# Mutations in a minibinder against a Potamoivirus chaperonin

Target, a chaperonin from Potamoivirus (possibly a single domain): MLTEQSVIDQITVLEDGQIQVRRANKVLRDGVVIAKEYHRHVVFPGADLSKEDARVQLVGQVLHTPEVVAVYEVAMAPVEKTK

Starting minibinder, 94 residues: SKIQEESNVLIDEILRELEEAHKKSPIENKRMVTQMTLKVVGLDYIKSAKEIIKVLDEIMGIARELMKISSEEVRKILNIIISKLNEIKALYQQ

Predicted structure:
Amino acid sequence: MLTEQSVIDQITVLEDGQIQVRRANKVLRDGVVIAKEYHRHVVFPGADLSKEDARVQLVGQVLHTPEVVAVYEVAMAPVEKTK
Amino acid sequence: SKIQEESNVLIDEILRELEEAHKKSPIENKRMVTQMTLKVVGLDYIKSAKEIIKVLDEIMGIARELMKISSEEVRKILNIIISKLNEIKALYQQ
Repeated sequence: MLTEQSVIDQITVLEDGQIQVRRANKVLRDGVVIAKEYHRHVVFPGADLSKEDARVQLVGQVLHTPEVVAVYEVAMAPVEKTK
Repeated sequence: SKIQEESNVLIDEILRELEEAHKKSPIENKRMVTQMTLKVVGLDYIKSAKEIIKVLDEIMGIARELMKISSEEVRKILNIIISKLNEIKALYQQ
């Protein structure tokens, strides 16, 4: 019998508040893993967390404060300084 | 598959190196590091070997441009990243 398991097995937070998420997707036949792949994505400060996994939401809620979001948005603005 | 397993090990290593490059880069360069990261994580969603190779080449191009404006320390990291991207490319060219 084929079954599937999907789990967030890594969450990495960068200095600027980026959250890198790794999902492990496994297919099992009779309890034996026969296929495994990873799906990765990034959650930036200020991104909508409502559709993220619960653990990713908790990390984002703690780390993506208004100050972190503001600093990140300034850092990612187009480079046209002092003009 | 075995190619996917070997590729995944290399992708994880590349992401760790990108994390270090990001930390060690001045703020004006972090944008390019993040662009590489997004393309690397995007590889997970590509099925075609031809398109994977195309994206690998795009990432290496960004890395080479970033090297021109990076410290020696970050350039060493970018060289490691390019080397690992070439290892993945070789897997898909077999």

The site comprised target strands bearing Leu14, Gln18, Arg22 and Tyr38 to Val42, loop residues including Asp16 and Phe44, and a helix end at Ala75 and Met76. The binder met it with helices 1 and 2. Binder Asn8, Ile11, Asp12, Val41, Asp44 and Tyr45 gathered around target Arg40, while binder Glu19 and His22 lay against target Leu14. Binder Thr34 and Leu38 covered target Phe44, and binder Ile27 and Arg31 reached the target helix.

All structures and outcomes were computed rather than measured, with the effect of each mutation judged from a model's assessment of the predicted interface. Each candidate was made from, and compared with, the best design so far, called the reference.

(1) D12Y made the design far less likely to bind, by the model. Asp12, on binder helix 1, had formed salt bridges with target Arg22 and Arg40. The candidate could not be placed reliably on the target, so its contacts were unknown. Tyrosine is neutral and much larger than aspartate, and probably left these arginines short of a countercharge.

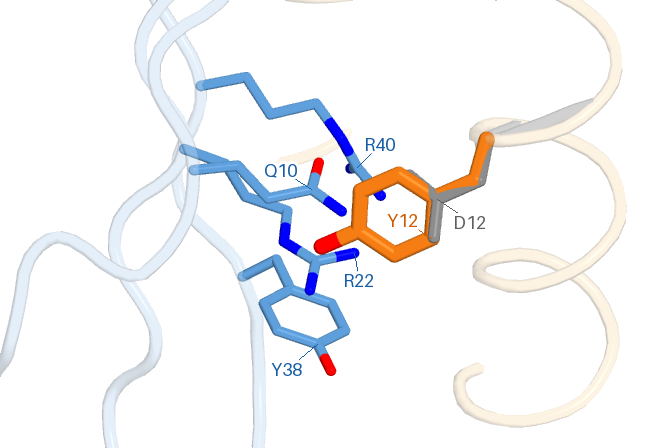
D12Y laid onto the reference pose, with the old side chain in gray, the new one in orange, and target Gln10, Arg22, Tyr38 and Arg40 in blue. Throughout, dashed lines are the polar contacts of just the one model drawn; the text follows the consensus of the predictions, so the two can differ.

(2) With D44E, the model rated binding much less likely. Asp44, on binder helix 2, had rested against target Tyr38, His39 and Arg40, forming a salt bridge with that arginine and a hydrogen bond to its backbone. No dependable pose emerged for the candidate. Because glutamate keeps the charge and adds only a methylene group, the result suggested that the reach of the side chain mattered here.

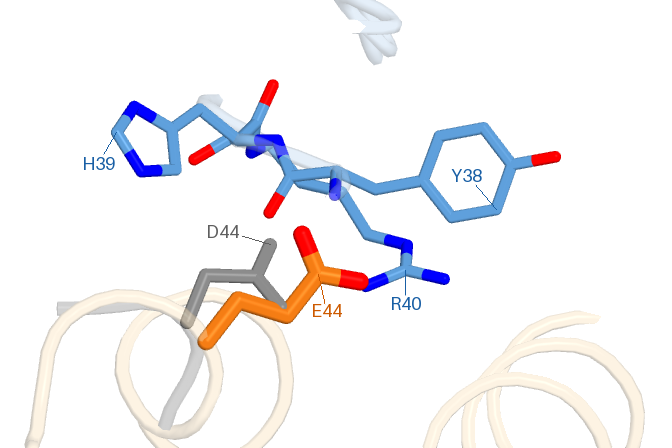
D44E laid onto the reference pose beside target Tyr38, His39 and Arg40.

(3) N8D/K23R was more likely to bind, according to the model. On binder helix 1, Asp8 kept the packing of Asn8 against target Tyr38 and replaced its hydrogen bond to target Arg40 with a salt bridge. Binder residue 23 only grazed target Glu15, whether lysine or arginine. The new charge pair was the more evident explanation, although neither mutation was tested alone. This candidate became the reference.

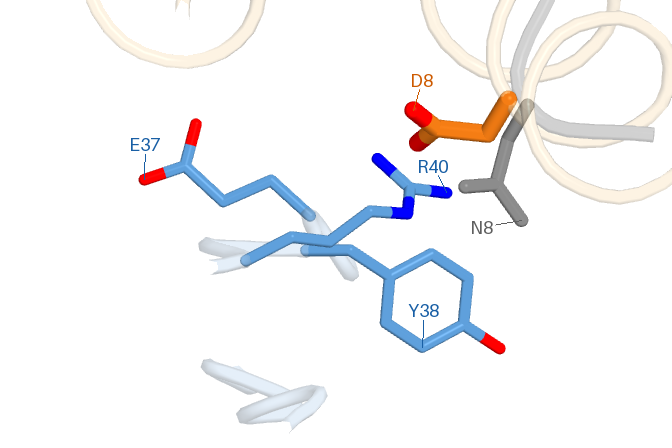
N8D with target Glu37, Tyr38 and Arg40.

(4) V41I/Y45L sharply lowered the predicted likelihood of binding. On binder helix 2, Val41 had leaned on target Arg40, and binder Tyr45 had lain against target His39 while hydrogen bonding to the Arg40 backbone. The model found no convincing arrangement for the pair. Leucine lacks the ring and hydroxyl of tyrosine, and isoleucine needs more room than valine, so either mutation could have spoiled the fit.

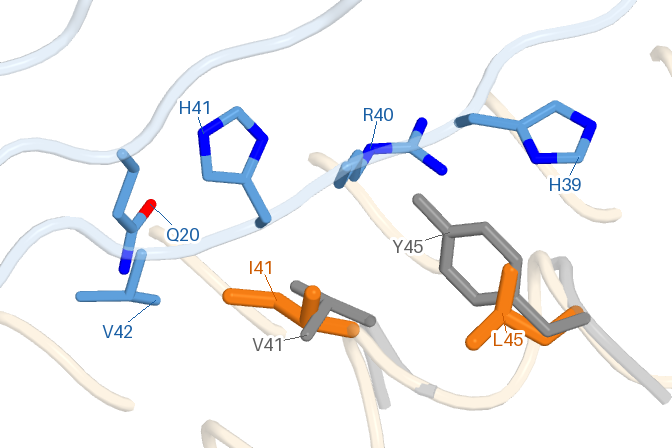
V41I/Y45L with target Gln20 and His39 to Val42.

(5) L15E/V41W was judged far less likely to bind. Binder Leu15, on helix 1, had brushed target Arg40, which binder Val41 contacted more closely. The candidate's position on the target was uncertain. A tryptophan may have been too large for the space, and the glutamate may have been costly to bury even near an arginine, but these effects could not be separated.

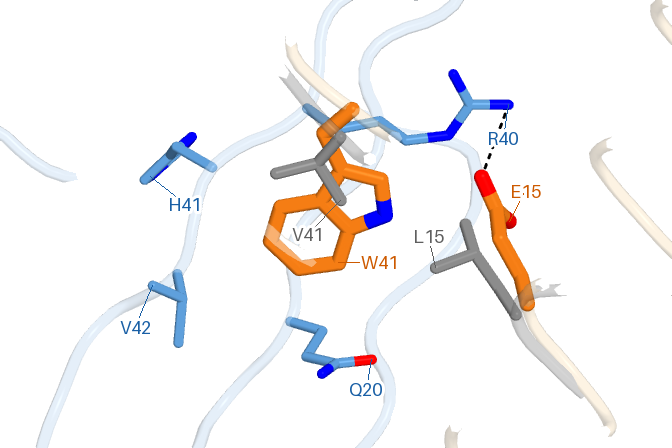
L15E/V41W near target Gln20, Arg40, His41 and Val42.

(6) For I27F/T34L, modelled binding was much less likely. Both mutations lay on binder helix 2, where Phe27 touched target Ala75 as Ile27 had. Binder Leu34 stayed against target Phe44 and reached Met76 and Val79, but gave up the threonine's hydrogen bond to target Gln18. Binder Arg31 gained a hydrogen bond to the backbone of target Ala75 and contact with Val79, while binder His22 parted from target Leu14. The added packing may not have repaid the lost polar contact, though the larger residue 27 could also have contributed.

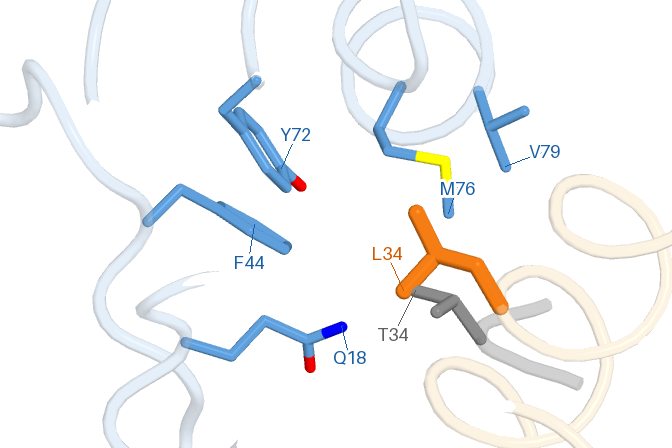
T34L among target Gln18, Phe44, Tyr72, Met76 and Val79.

(7) D8S/D12R left the design far less likely to bind in the model's estimate. It removed the binder carboxylates that had paired with target Arg40 and, in the case of binder Asp12, with target Arg22. No trustworthy complex was obtained. Serine offers no charge, and the new arginine would be expected to repel those of the target.

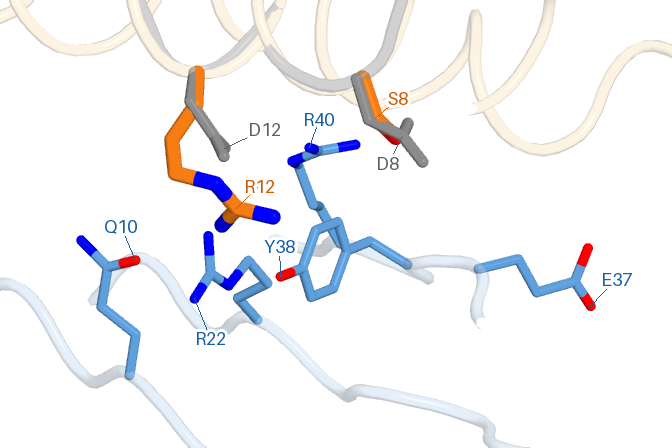
D8S/D12R laid onto the reference pose near target Arg22, Tyr38 and Arg40.

(8) A90S was about as likely to bind as the reference, by the model. Residue 90, on binder helix 4, made no consistent contact with the target as either alanine or serine. A hydrogen bond appeared elsewhere, between binder Gln4 and target Glu37, without evident benefit. The mutation was not carried forward.

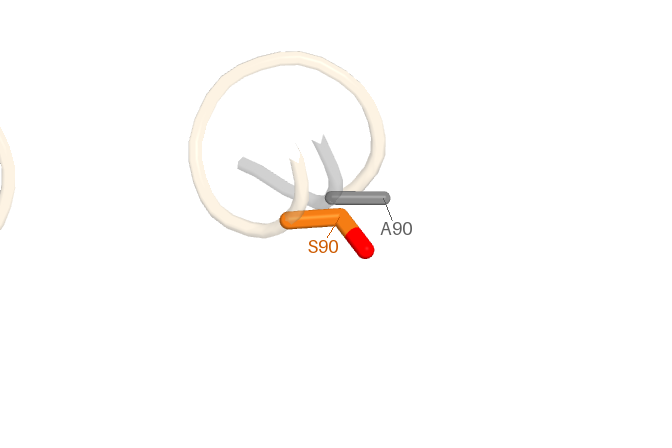
A90S, with no target residue close enough to be drawn.

(9) L15Y/E19G greatly reduced the computed chance of binding. On binder helix 1, Tyr15 went beyond the leucine's glancing contact with target Arg40, pressing against target Gln20 and Arg40 and hydrogen bonding to the Val21 backbone. Binder Gly19 kept little of the glutamate's contact with target Leu14. Binder His22 gained a hydrogen bond to target Gln18, and binder Lys30 a salt bridge with target Glu15, but binder Asp8 and Asp12 lost their salt bridges with target Arg40. Those losses plausibly outweighed the gains, and glycine may also have loosened the helix.

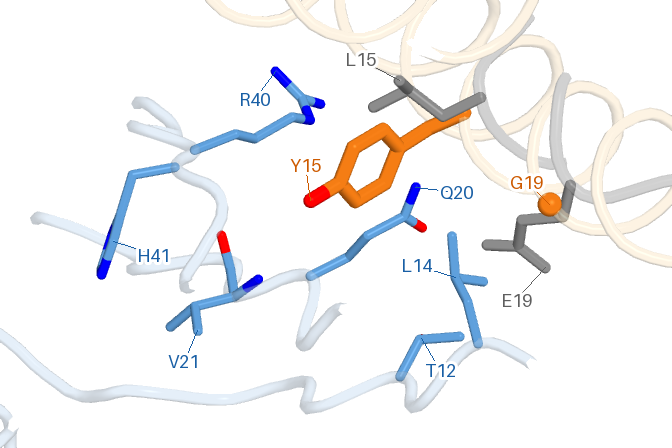
L15Y/E19G with target Leu14, Gln20, Val21 and Arg40.

(10) The model found I11Q/D12Q much less likely to bind. Binder Ile11 had provided a nonpolar surface against target Arg40, next to the salt bridges from binder Asp12 to target Arg22 and Arg40. The new pose was too uncertain to interpret. Glutamine can form hydrogen bonds, but it probably replaced neither the isoleucine's packing nor the aspartate's charge.

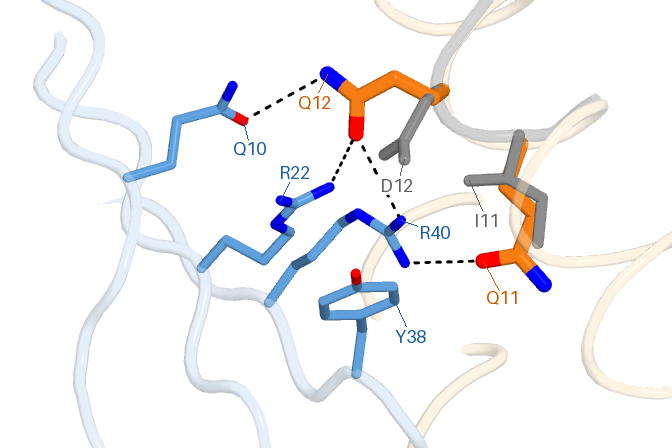
I11Q/D12Q beside target Gln10, Arg22, Tyr38 and Arg40.

(11) After D8Y/I27Y, binding was predicted to be far less likely. Binder Asp8 had touched target Tyr38 and paired with Arg40, while binder Ile27 had sat against target Ala75. Without a reliable pose, the cause remained open. Loss of the charge at position 8 was one possibility, and crowding by either new ring was another.

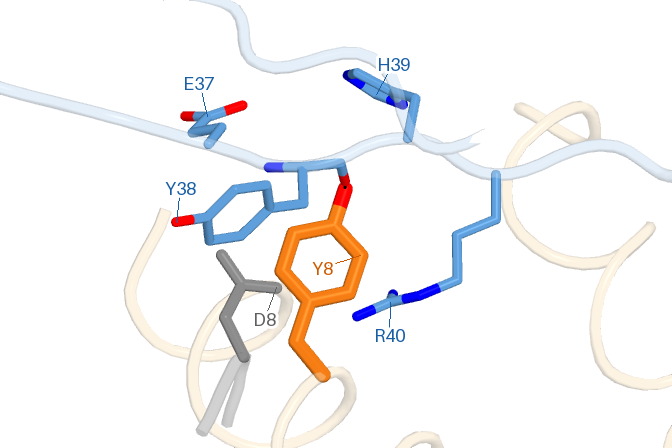
D8Y with target Glu37, Tyr38, His39 and Arg40.

(12) V41L made binding much less likely, by the model. Binder Leu41 retained the valine's contact with target Arg40 and extended to target His41 and Val42. Meanwhile, binder Leu38 came away from target Val42, and binder His22 from target Leu14. The longer side chain appeared to gain its own contacts at the expense of others, perhaps by shifting how the helices sat on the strands. Here a modest enlargement at position 41 was unfavorable without any accompanying mutation.

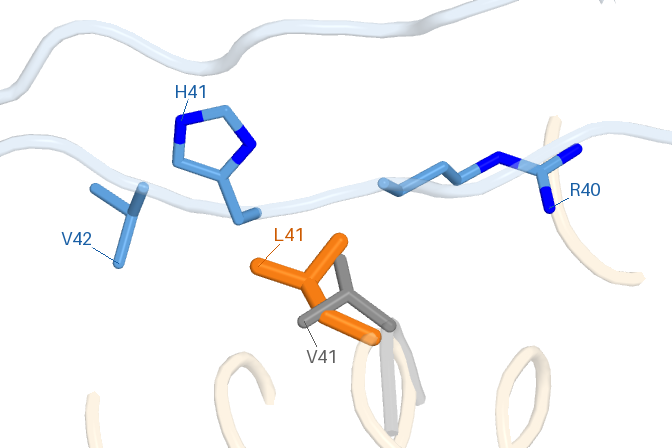
V41L beside target Arg40, His41 and Val42.

(13) D8G/I11D brought a steep fall in the predicted likelihood of binding. Binder Asp8 had formed a salt bridge with target Arg40, and binder Ile11 had lain against the same residue. The model could not settle on a placement. Moving the carboxylate one helical turn along apparently did not make up for removing the original acid and the nonpolar side chain, and glycine also tends to destabilize helices.

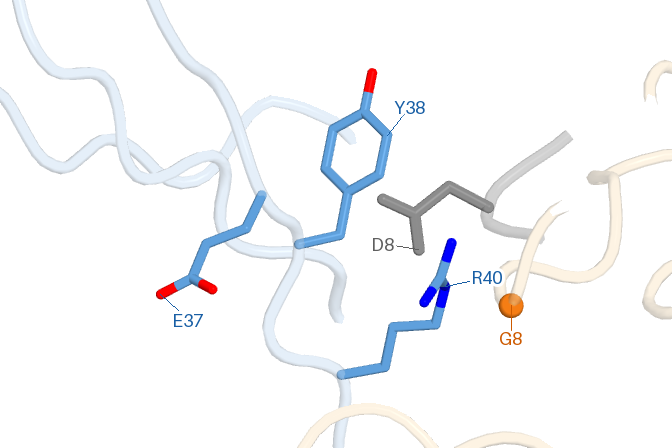
D8G laid onto the reference pose near target Glu37, Tyr38 and Arg40.

(14) D8Q/D12Q was far less likely to bind, as modelled. The binder aspartates facing target Arg22 and Arg40 became longer, neutral amides, and no credible pose resulted. In line with the earlier mutations at these positions, this suggested that polarity alone was insufficient and that the arginines were better matched by negative charge.

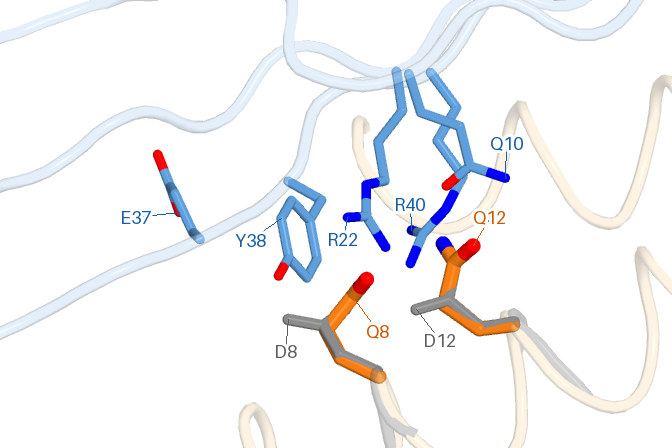
D8Q/D12Q laid onto the reference pose with target Arg22, Tyr38 and Arg40.

(15) T37I made the design more likely to bind, by the model. On binder helix 2, Thr37 had lightly touched target Gln20 and Val42. The isoleucine also made only light contact, but extended it to target Leu14 and Gln18. Binder Lys30 gained a salt bridge with target Glu15, and binder Arg31 a hydrogen bond to the backbone of target Ala75. Isoleucine keeps the branched shape of threonine while being larger and nonpolar, so it may have filled spare room and helped seat the helix. The reference now carried N8D/K23R/T37I.

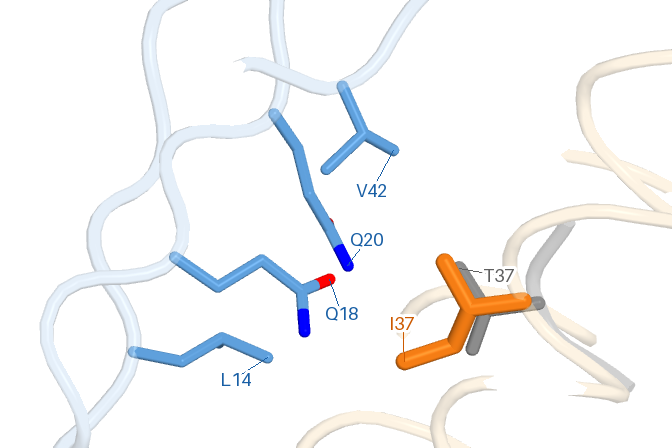
T37I among target Leu14, Gln18, Gln20 and Val42.

(16) With L15S/Y45L, the model considered binding much less likely. Binder Leu15 had only skimmed target Arg40, whereas binder Tyr45 had packed against target His39 and Arg40 and hydrogen bonded to the Arg40 backbone. The candidate had no well-defined placement. Its resemblance to candidate 4 pointed to loss of the tyrosine, but Y45L was never isolated, and serine at position 15 may have removed useful nonpolar bulk.

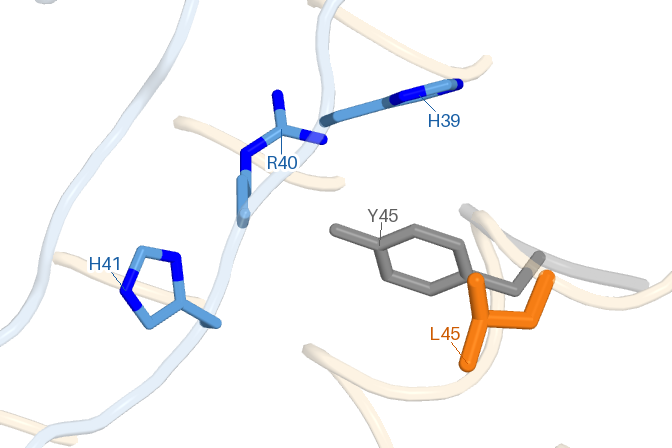
Y45L laid onto the reference pose beside target His39, Arg40 and His41.

(17) E19K/I27V was predicted to be more likely to bind. Lys19, on binder helix 1, kept the glutamate's contact with target Leu14 and also reached target Thr12. Val27, on binder helix 2, met target Ala75 as the isoleucine had. The lysine formed no salt bridge, so any benefit may have come from its long aliphatic stem lying across the strand, although the share of each mutation was unresolved. Both were retained.

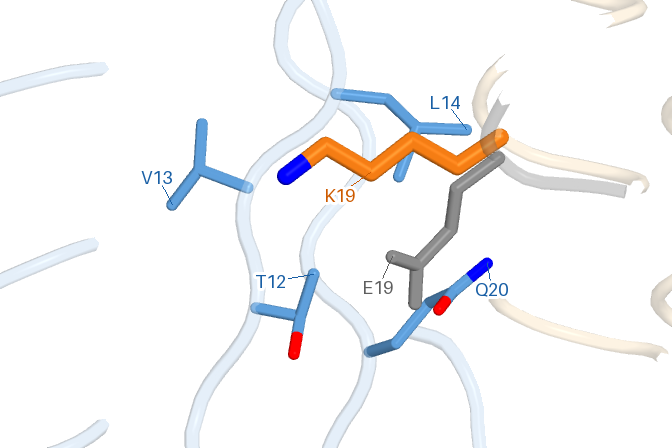
E19K with target Thr12, Val13, Leu14 and Gln20.

The best design overall was candidate 17, which carried N8D/E19K/K23R/I27V/T37I. By the model, it was far more likely to bind than the starting design, and its interface was predicted with confidence.

Final sequence: SKIQEESDVLIDEILRELKEAHRKSPVENKRMVTQMILKVVGLDYIKSAKEIIKVLDEIMGIARELMKISSEEVRKILNIIISKLNEIKALYQQ

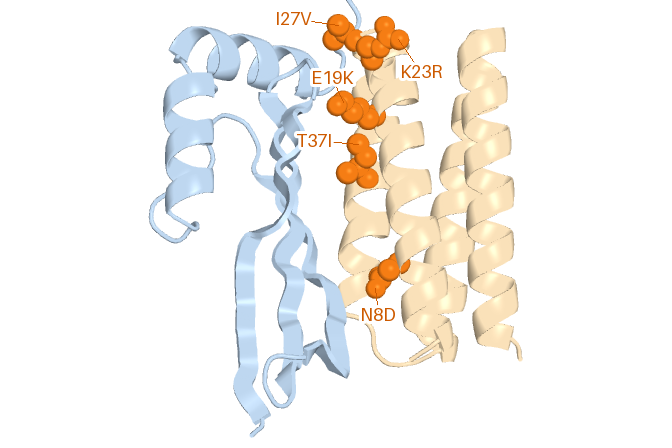
The final complex, with the target in pale blue, the binder in pale orange, and the side chains that differ from the start as orange spheres.

Taken together, the predictions favored a binder that surrounded target Arg40 with short acidic side chains and closely fitted packing. Aspartates at binder positions 8, 12 and 44 all paired with this arginine, and binder Asp12 also engaged target Arg22. Around them, the preferred binder kept a nonpolar Ile11, a small Val41 and an aromatic Tyr45 that hydrogen bonded to the target backbone. Single mutations supported the choices at positions 12, 41 and 44, whereas the evidence for 8, 11 and 45 came from paired mutations.

Across the rest of the site, the predictions favored a nonpolar, branched isoleucine at binder position 37. With less certainty, they favored a long side chain at 19 over target Thr12 and Leu14, a compact aliphatic one at 27 against target Ala75, a hydrogen-bonding threonine at 34 facing target Gln18, and the original leucine at 15. Binder His22, Lys30, Arg31 and Leu38 completed the interface at target Asp16, Glu15, Met76 and Phe44, respectively, but were never mutated.

The changes to avoid, by the model, were neutralizing or reversing the binder's acidic patch, lengthening its Asp44 and enlarging its Val41. Candidates with leucine at 45, an aromatic ring at 27 or glycine in helix 1 also fared poorly, always alongside another mutation. Extra packing did not raise the predicted likelihood of binding when existing salt bridges, hydrogen bonds or neighboring contacts were lost with it.